# Antibody recognition of a CdiI immunity protein

The target is a CdiI immunity protein domain-containing protein from Paraburkholderia.

Target sequence, possibly a single domain: MKYYDLGQLIGGYFNEDFDYWGNTIEELVRACASGCTPEMINATVADIDRFKSDHAGNLDAAFEQEFGYQCDPTAWEQTTEAFLDKLKRLLLSE

Starting antibody Fv, with each chain numbered sequentially: VH: EVQLLESGGGLVQPGGSLRLSCAASGFNFDYFRLNWVRQAPGKGLEWVSSIDGHEDTTYYADSVKGRFTISRDNSKNTLYLQMNSLRAEDTAVYYCAGGYWFGLKMVWGQGTTVTVSS VL: DIQMTQSPSSLSASVGDRVTITCRSSQRIGKFLNWYQQKPGKAPKLLIFVASMLASGVPSRFRGSGSETDFTLTISGLQPEDSATYYCQQYYGLPYTFGGGTKVEIK

Predicted structure:
Amino acid sequence: MKYYDLGQLIGGYFNEDFDYWGNTIEELVRACASGCTPEMINATVADIDRFKSDHAGNLDAAFEQEFGYQCDPTAWEQTTEAFLDKLKRLLLSE
Amino acid sequence: EVQLLESGGGLVQPGGSLRLSCAASGFNFDYFRLNWVRQAPGKGLEWVSSIDGHEDTTYYADSVKGRFTISRDNSKNTLYLQMNSLRAEDTAVYYCAGGYWFGLKMVWGQGTTVTVSS
Amino acid sequence: DIQMTQSPSSLSASVGDRVTITCRSSQRIGKFLNWYQQKPGKAPKLLIFVASMLASGVPSRFRGSGSETDFTLTISGLQPEDSATYYCQQYYGLPYTFGGGTKVEIK
């Protein structure tokens, strides 16, 4: 199962070049959202919700399997769940 | 890092066919939207075709619709362009390009030359 | 189709000059516009995305601005390596379309 729009946020902004955009999750999400249409933002939020629902009780392993090559939430001082919740909150505040 | 490398260009007669390939290296191929963009000699850039990474939805410029077919094989990290019924005006350097939403990680290949001539 | 009108088609300037290239779309496209630099025999290189965001490794003398229908690329303090053709490109909708290009030459 693919999480296409969430993959755009993680792969495009939370990769090894993240510091081009900033040094905080807020800065990275803001950079991404400024280039996104409302439809892209809504699809990303839906992907976050679906990812959490699909992998309830197994969220850390699922995130590492799907996105671990690009992103480790603990490098941002977050649990996987807190990281995803923060992404969603920030996307919705745009 | 993601790199794209085109191949399969060459000289072909009008009405002929060619298949272009674009080999990708990198982890993120499945999530890329991939594109073919061409440039005729001495001319500007022209978008030709796109394919989405998730649903394999395809899009074509009117000038190539019905003659060209874009496809991808994620197991081989390869994008294809099947070009049929070639015309002189299809003569160009063909680039593959793609990435996450058009931004910092937009990657272009070096191009492959297609010449359609008798 | 969304037409992108780019001007001038060419310009000649001296090292150190400030040059401005404009791009106008036939309809409102938000900020969904890229700028590319292309040197002869090379693939295009992404310079600016989302109208104003500098791509990785691009010098700060390049600046993009504008939204909706009117966009500019400004090079402040032109350098010899900036001799190239510059293209704008909208990604608001398919078909993606490019401006006709602006060839920048150094005197």
């Amino acid at each position: 199962m693919k999480y296409y729009d969430l993959g755009q946020l993680i792969g495009g902004y939370f990769n090894e070049d993240f510091d081009y955009w900033g040094n905080t999750i807020e800065e990275l999400v803001r950079a991404c959202a400024s280039g996104c249409t409302p439809e892209m933002i809504n699809a990303t939020v839906a992907d976050i919700d679906r990812f959490k629902s699909d992998h309830a009780g197994n969220l850390d392993a699922a995130f590492e399997q799907e996105f671990g090559y690009q992103c480790d939430p603990t490098a941002w001082e977050q649990t996987t769940e807190a990281f995803l919740d923060k992404l969603k909150r920030l996307l919705l505040s745009e | 890092e993601v790199q794209l490398l085109e191949s399969g260009g060459g000289l072909v007669q009008p009405g002929g066919s060619l298949r272009l390939s674009c080999a990708a290296s990198g982890f993120n191929f499945d999530y890329f939207r991939l594109n073919w963009v061409r440039q005729a000699p001495g001319k500007g850039l022209e978008w030709v075709s796109s394919i989405d990474g998730h649903e394999d939805t395809t899009y074509y410029a009117d000038s190539v619709k019905g003659r060209f077919t874009i496809s991808r094989d994620n197991s081989k990290n390869t994008l294809y362009l099947q070009m049929n019924s070639l015309r002189a005006e299809d003569t160009a350097v063909y680039y593959c390009a793609g990435g996450y939403w058009f931004g910092l990680k937009m990657v272009w290949g070096q191009g492959t030359t297609v010449t359609v001539s008798s | 189709d969304i037409q992108m009108t780019q001007s001038p088609s060419s310009l000649s300037a001296s090292v150190g000059d400030r040059v401005t290239i404009t791009c106008r779309s036939s309809q409102r496209i938000g900020k969904f516009l890229n700028w590319y630099q292309q040197k002869p025999g090379k693939a295009p290189k992404l310079l600016i995305f989302v109208a104003s965001m500098l791509a990785s490794g691009v010098p700060s003398r390049f600046r993009g601005s504008g939204s909706e229908t009117d966009f500019t690329l400004t090079i402040s303090g032109l350098q010899p390596e900036d001799s190239a053709t510059y293209y704008c490109q909208q990604y608001y909708g398919l078909p993606y379309t490019f401006g006709g290009g602006t060839k920048v030459e150094i005197k």

All structures and binding effects described here are computed rather than measured.

## Heavy phenylalanine 27 to valine and histidine 54 to tryptophan

The first trial makes both replacements in the starting design, the initial incumbent. Heavy Phe27, in CDR-H1, grazes target Tyr69 and Gln70, while heavy His54, in CDR-H2, rests against target Tyr4. Per the model, the pair probably lowers affinity, and it is dropped.

The variant cannot be placed reliably on the target. Valine shortens one side chain and tryptophan enlarges the other, so either lost support or crowding could be responsible.

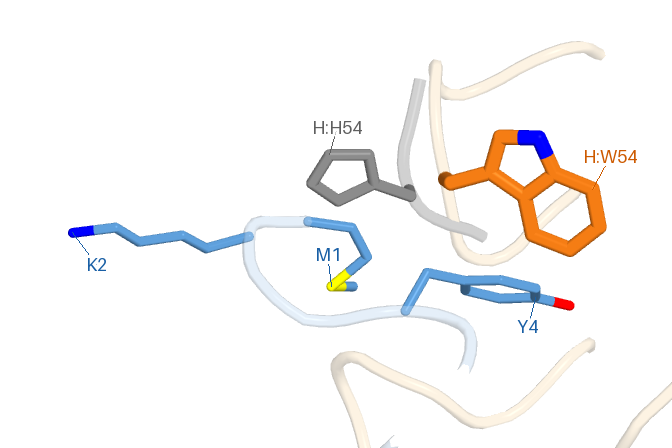
Heavy histidine 54 to tryptophan near target Lys2 and Tyr4, with the old side chain gray, the new one orange and target residues blue. In every panel, a dashed line is a polar contact in that particular model; some don't hold up in repeat predictions, and the text doesn't count them.

## Heavy tryptophan 101 to phenylalanine

Heavy Trp101, in CDR-H3, lies against target Gln8 and Met40 and forms a backbone hydrogen bond with Gln8. Given phenylalanine here, the binder is predicted to bind about as well, and the incumbent stays.

Phe101 keeps the hydrogen bond and the Met40 contact but loses the packing against Gln8. In this setting, a smaller aromatic ring appears to cover the methionine adequately.

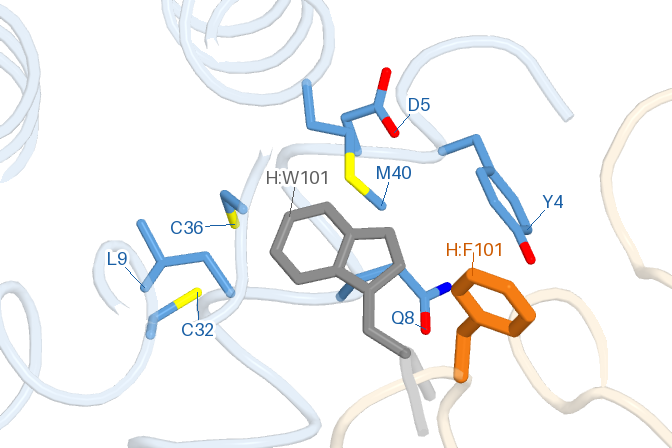
Heavy tryptophan 101 to phenylalanine, with target Gln8, Cys32, Cys36 and Met40.

## Heavy tyrosine 31 to phenylalanine and light valine 50 to asparagine

Heavy Tyr31, in CDR-H1, contacts target Gly7 and Phe67, hydrogen-bonds to Glu66 and makes a backbone hydrogen bond with Gln8. Light Val50, in CDR-L2, only brushes target Gly35. Computationally, the binder carrying both replacements compares unfavorably with the incumbent.

No dependable binding arrangement emerges. Phenylalanine lacks the hydroxyl that presumably bonds to target Glu66, which is a plausible cost, but the polar asparagine on the light chain may also contribute.

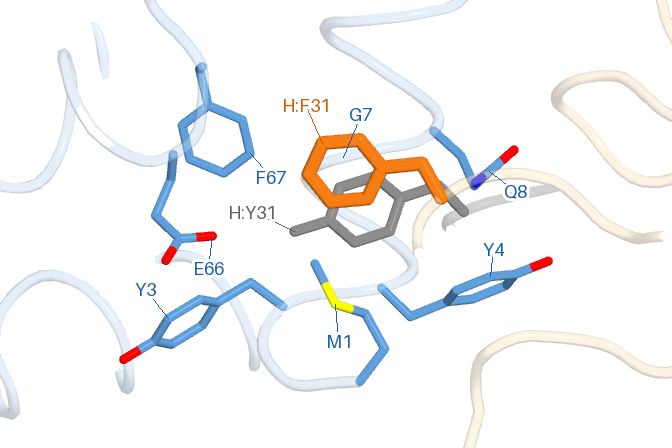
Heavy tyrosine 31 to phenylalanine, with target Gly7, Gln8, Glu66 and Phe67.

## Heavy tryptophan 101 to asparagine

This trial puts a small amide in place of the heavy-chain indole that meets target Gln8 and Met40. Where this replacement is made, predicted affinity slips, so tryptophan remains.

The model finds no convincing complex. Since phenylalanine is tolerated in the same background, the likely requirement is a broad nonpolar face against the methionine, which asparagine cannot supply.

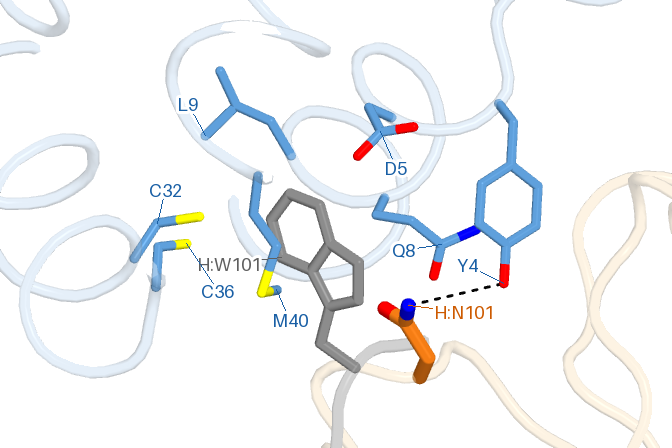
Heavy tryptophan 101 to asparagine, with target Gln8, Cys36 and Met40.

## Heavy tyrosine 100 to phenylalanine and lysine 105 to leucine

Both positions belong to CDR-H3. Heavy Tyr100 lies along a target helix at Gly7, Gln8, Gly11 and Gly12, and heavy Lys105 forms salt bridges with target Glu16 and Asp17. Per the model, the two replacements probably weaken binding, and neither is kept.

The variant's position on the target is uncertain. Leucine offers no charge to the acidic residues, a likely liability, although the missing tyrosine hydroxyl could matter too.

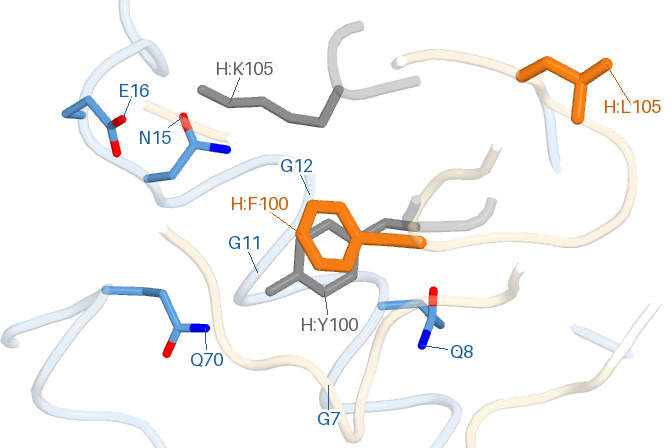
Heavy tyrosine 100 to phenylalanine and lysine 105 to leucine, overlaid on the incumbent's pose near target Gln8, Gly11, Gly12 and Glu16.

## Heavy lysine 105 to threonine

Here the lysine that pairs with target Glu16 and Asp17 is replaced alone. If the binder is given threonine, it is expected to bind worse than the incumbent.

Again the complex cannot be modelled with confidence. Threonine is polar but short and uncharged, so polarity alone seems insufficient. Both replacements tried here suggest that this acidic target loop needs a positive charge on a long side chain.

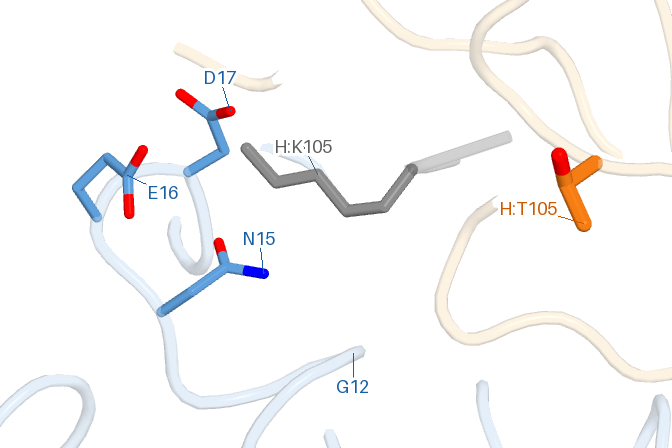
Heavy lysine 105 to threonine, overlaid on the incumbent's pose near target Glu16 and Asp17.

## Heavy leucine 104 to isoleucine

Heavy Leu104, in CDR-H3, leans on target Trp21. Computationally, the binder carrying isoleucine compares very favorably with the incumbent and takes its place.

Ile104 retains Trp21 and also reaches target Gly12 and Tyr13. The two side chains are isomers, but isoleucine branches closer to the backbone. That shape probably fits the surface between the glycine and the aromatic rings more snugly, and it may also steady the loop.

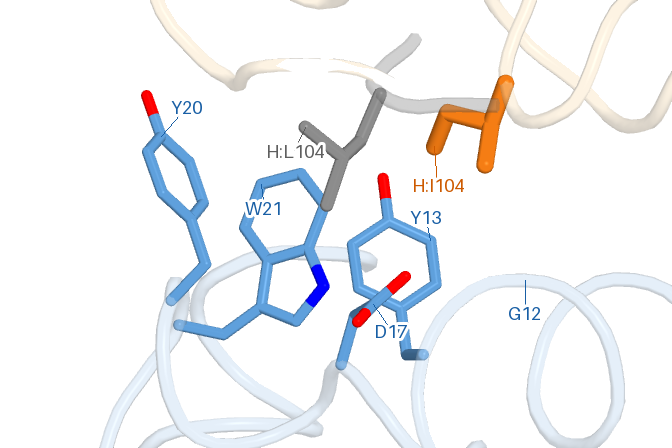
Heavy leucine 104 to isoleucine, with target Gly12, Tyr13 and Trp21.

## Heavy tryptophan 101 to phenylalanine and light alanine 55 to lysine

In the new incumbent, heavy Trp101 contacts target Asp5, Cys32 and Cys36 as well as Gln8 and Met40. Light Ala55, in CDR-L2, has no lasting contact with the target. With both replacements, predicted affinity falls sharply, and the pair is rejected.

Phe101 keeps Gln8, its backbone hydrogen bond and Met40, but loses the aspartate and the cysteines. Light Lys55 just skims target Tyr20. The reduced aromatic contact is the more visible cause, though this trial cannot separate the two.

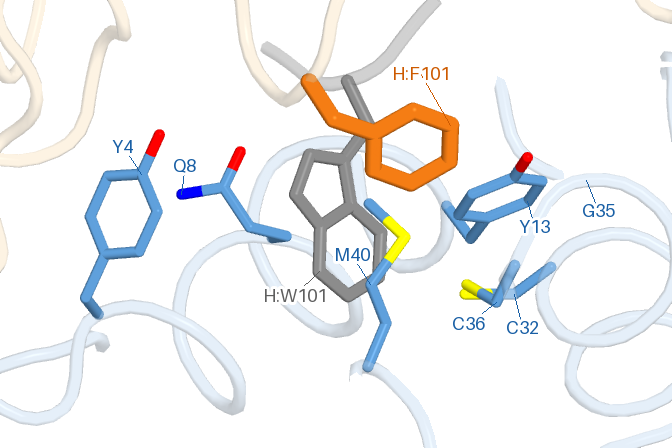
Heavy tryptophan 101 to phenylalanine, with target Gln8, Cys32, Cys36 and Met40.

## Heavy glycine 26 to valine and tyrosine 100 to aspartate

Heavy Gly26, in CDR-H1, makes no regular target contact, while heavy Tyr100 now covers target Gln8, Gly11 and Gly12. Per the model, these replacements probably lower affinity greatly, leaving the incumbent unchanged.

No reliable docking results. Glycines leave a flat patch on a helix that suits an aromatic ring, whereas aspartate would cover little of it and could bury a charge. An effect of valine on the shape of CDR-H1 cannot be excluded.

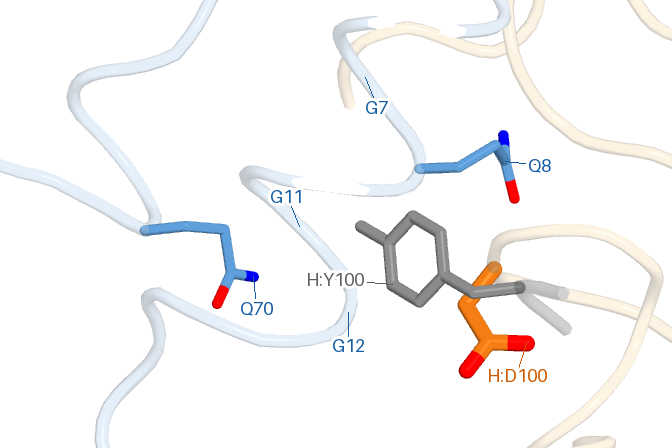
Heavy tyrosine 100 to aspartate, overlaid on the incumbent's pose near target Gln8, Gly11 and Gly12.

## Heavy glycine 26 to threonine and tyrosine 100 to phenylalanine

The same positions change again: the noncontacting glycine and the tyrosine over target Gln8, Gly11 and Gly12. Given threonine and phenylalanine, the binder is expected to bind much worse, and both are discarded.

Phe100 touches the same residues, and Thr26 stays clear of the target, so the contacts do not explain the loss. The missing hydroxyl or an altered CDR-H1 backbone might be responsible.

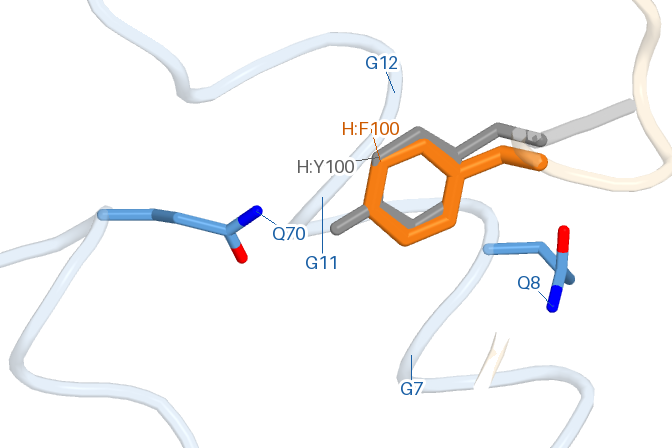
Heavy tyrosine 100 to phenylalanine, with target Gln8, Gly11, Gly12 and Gln70.

## Heavy tryptophan 101 to phenylalanine, alongside Ile104

This replacement is now made alone in the incumbent, where the indole spans target Asp5, Gln8, Cys32, Cys36 and Met40. Computationally, the variant compares very unfavorably with the incumbent.

Phe101 holds Gln8, its backbone hydrogen bond and Met40, but misses Asp5 and the cysteines. Heavy Ile104 apparently lets tryptophan engage a wider surface than phenylalanine can span, so a replacement that is neutral in the starting design becomes costly. It could also account for the earlier loss when paired with light Lys55.

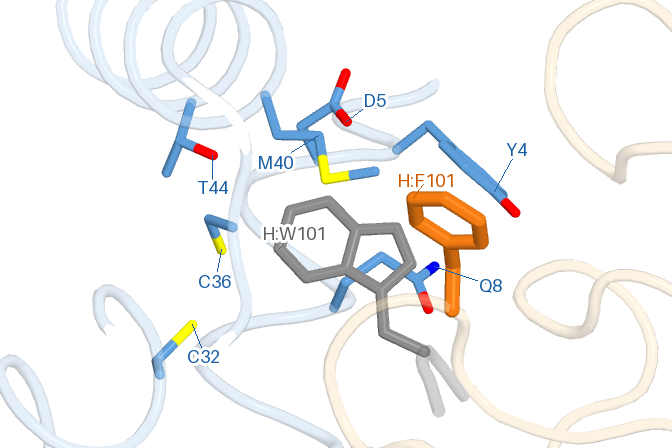
Heavy tryptophan 101 to phenylalanine, with target Asp5, Gln8, Cys32, Cys36 and Met40.

## Heavy tyrosine 100 to glycine

This trial removes the heavy-chain side chain that covers target Gln8, Gly11 and Gly12. Where glycine is introduced, predicted affinity drops steeply, so tyrosine stays.

The model cannot settle on a complex. Glycine probably leaves the flat helical patch uncovered, and it may also make CDR-H3 more flexible.

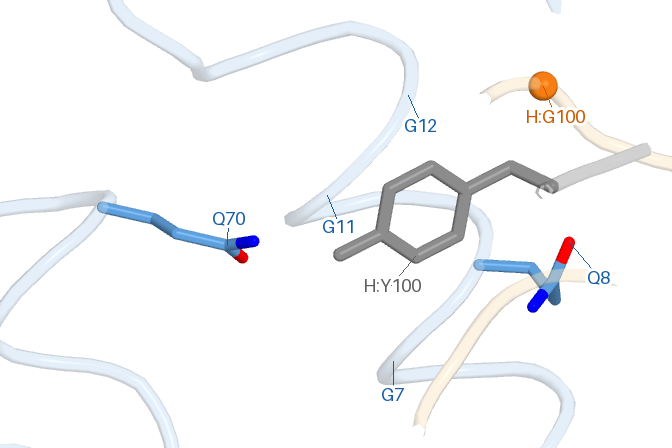
Heavy tyrosine 100 to glycine, with target Gln8, Gly11 and Gly12.

## Heavy glycine 26 to leucine and light alanine 55 to lysine

Neither heavy Gly26 nor light Ala55 touches the target consistently. Per the model, the two replacements probably boost affinity, and this variant becomes the incumbent.

Heavy Leu26 remains out of contact, and light Lys55 only grazes target Tyr20, which hardly explains the gain. Added positive charge may suit this acidic target, or leucine may influence the conformation of CDR-H1. Neither is tried alone, so the credit belongs to the pair.

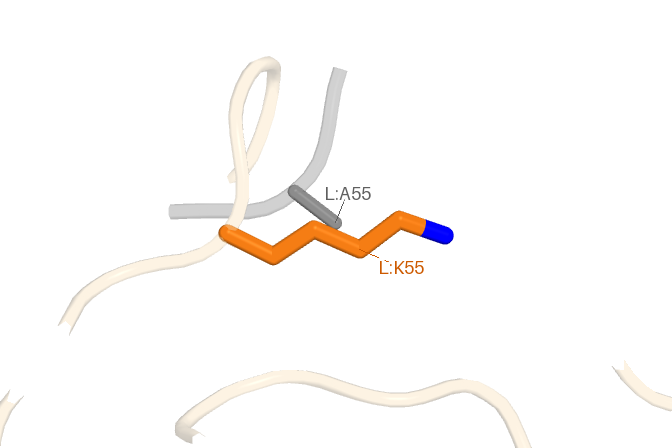
Light alanine 55 to lysine, with no target residue near enough to be drawn.

## Heavy histidine 54 to asparagine and tryptophan 101 to phenylalanine

Heavy His54 now rests on target Lys2, and heavy Trp101 still spans target Asp5, Gln8, Cys32, Cys36 and Met40. If the binder is given both replacements, it is expected to bind much worse, and the incumbent stands.

Asn54 meets target Tyr4 instead. Phe101 touches Tyr4, Gln8 and Met40 and keeps its backbone hydrogen bond, but again loses Asp5 and the cysteines. Heavy Ile104 also loses target Trp21, suggesting that the disturbance spreads along the loop. Asparagine's share of the loss is unknown.

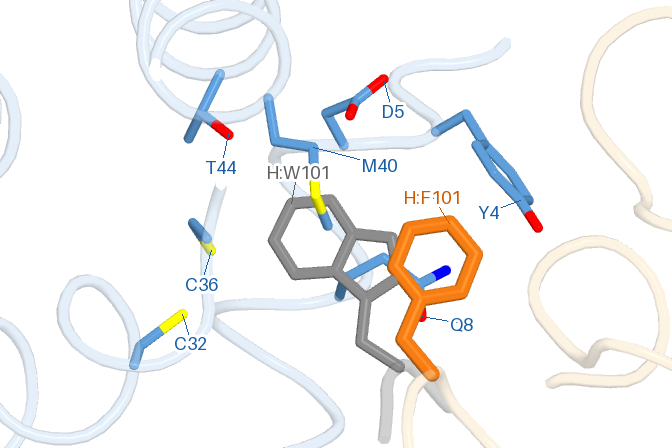
Heavy tryptophan 101 to phenylalanine, with target Tyr4, Gln8, Cys32, Cys36 and Met40.

## Heavy phenylalanine 32 to serine

Heavy Phe32, in CDR-H1, makes only glancing contact with target Tyr4. Computationally, the binder carrying serine compares very unfavorably with the incumbent.

No trustworthy complex is obtained, and so slight a contact does not explain why. The ring may instead support the antibody's own loops, including neighboring Tyr31.

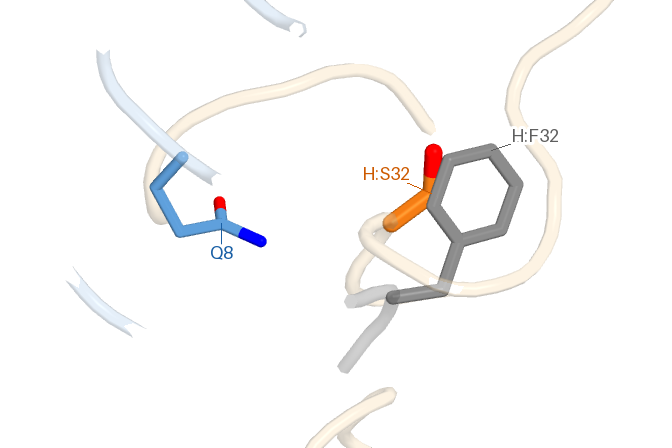
Heavy phenylalanine 32 to serine, near target Gln8.

## The resulting design

The best design carries heavy leucine 104 to isoleucine, heavy glycine 26 to leucine and light alanine 55 to lysine. It is predicted to bind far better than the starting design, and its modelled interface is moderately confident.

Final sequence: VH: EVQLLESGGGLVQPGGSLRLSCAASLFNFDYFRLNWVRQAPGKGLEWVSSIDGHEDTTYYADSVKGRFTISRDNSKNTLYLQMNSLRAEDTAVYYCAGGYWFGIKMVWGQGTTVTVSS VL: DIQMTQSPSSLSASVGDRVTITCRSSQRIGKFLNWYQQKPGKAPKLLIFVASMLKSGVPSRFRGSGSETDFTLTISGLQPEDSATYYCQQYYGLPYTFGGGTKVEIK

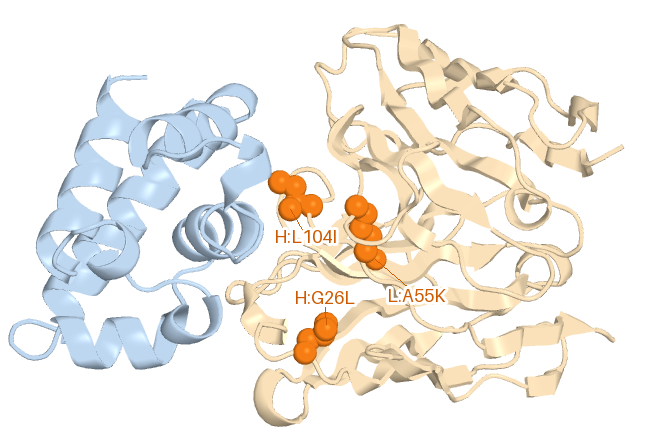
The whole final complex, with the target pale blue, the binder pale orange and side chains that differ from the start as orange spheres.

## What this target wants from a binder

The predictions favor an interface centered on CDR-H3. Heavy position 100 needs a ring over target Gly11 and Gly12, preferably tyrosine, which in the final model also hydrogen-bonds to target Gln70. Position 101 needs tryptophan's breadth to reach from target Asp5 and Gln8 to Cys32, Cys36 and Met40. Isoleucine suits position 104, against target Gly12, Tyr13 and Trp21, and lysine at 105 answers target Glu16 and Asp17.

Around this core, heavy Tyr31 bonds to target Gln8 and Glu66, while light Phe49, Val50 and Met53 offer nonpolar surface to target Trp21. Heavy Leu26 and light Lys55 are favored as a pair, for uncertain reasons.

The predictions argue against shrinking the aromatic side chains at heavy 100 and 101, removing the charge at 105, or putting serine at heavy 32 merely because its ring makes little target contact. They also caution that a replacement tolerated in one design can become costly once a nearby residue fits better.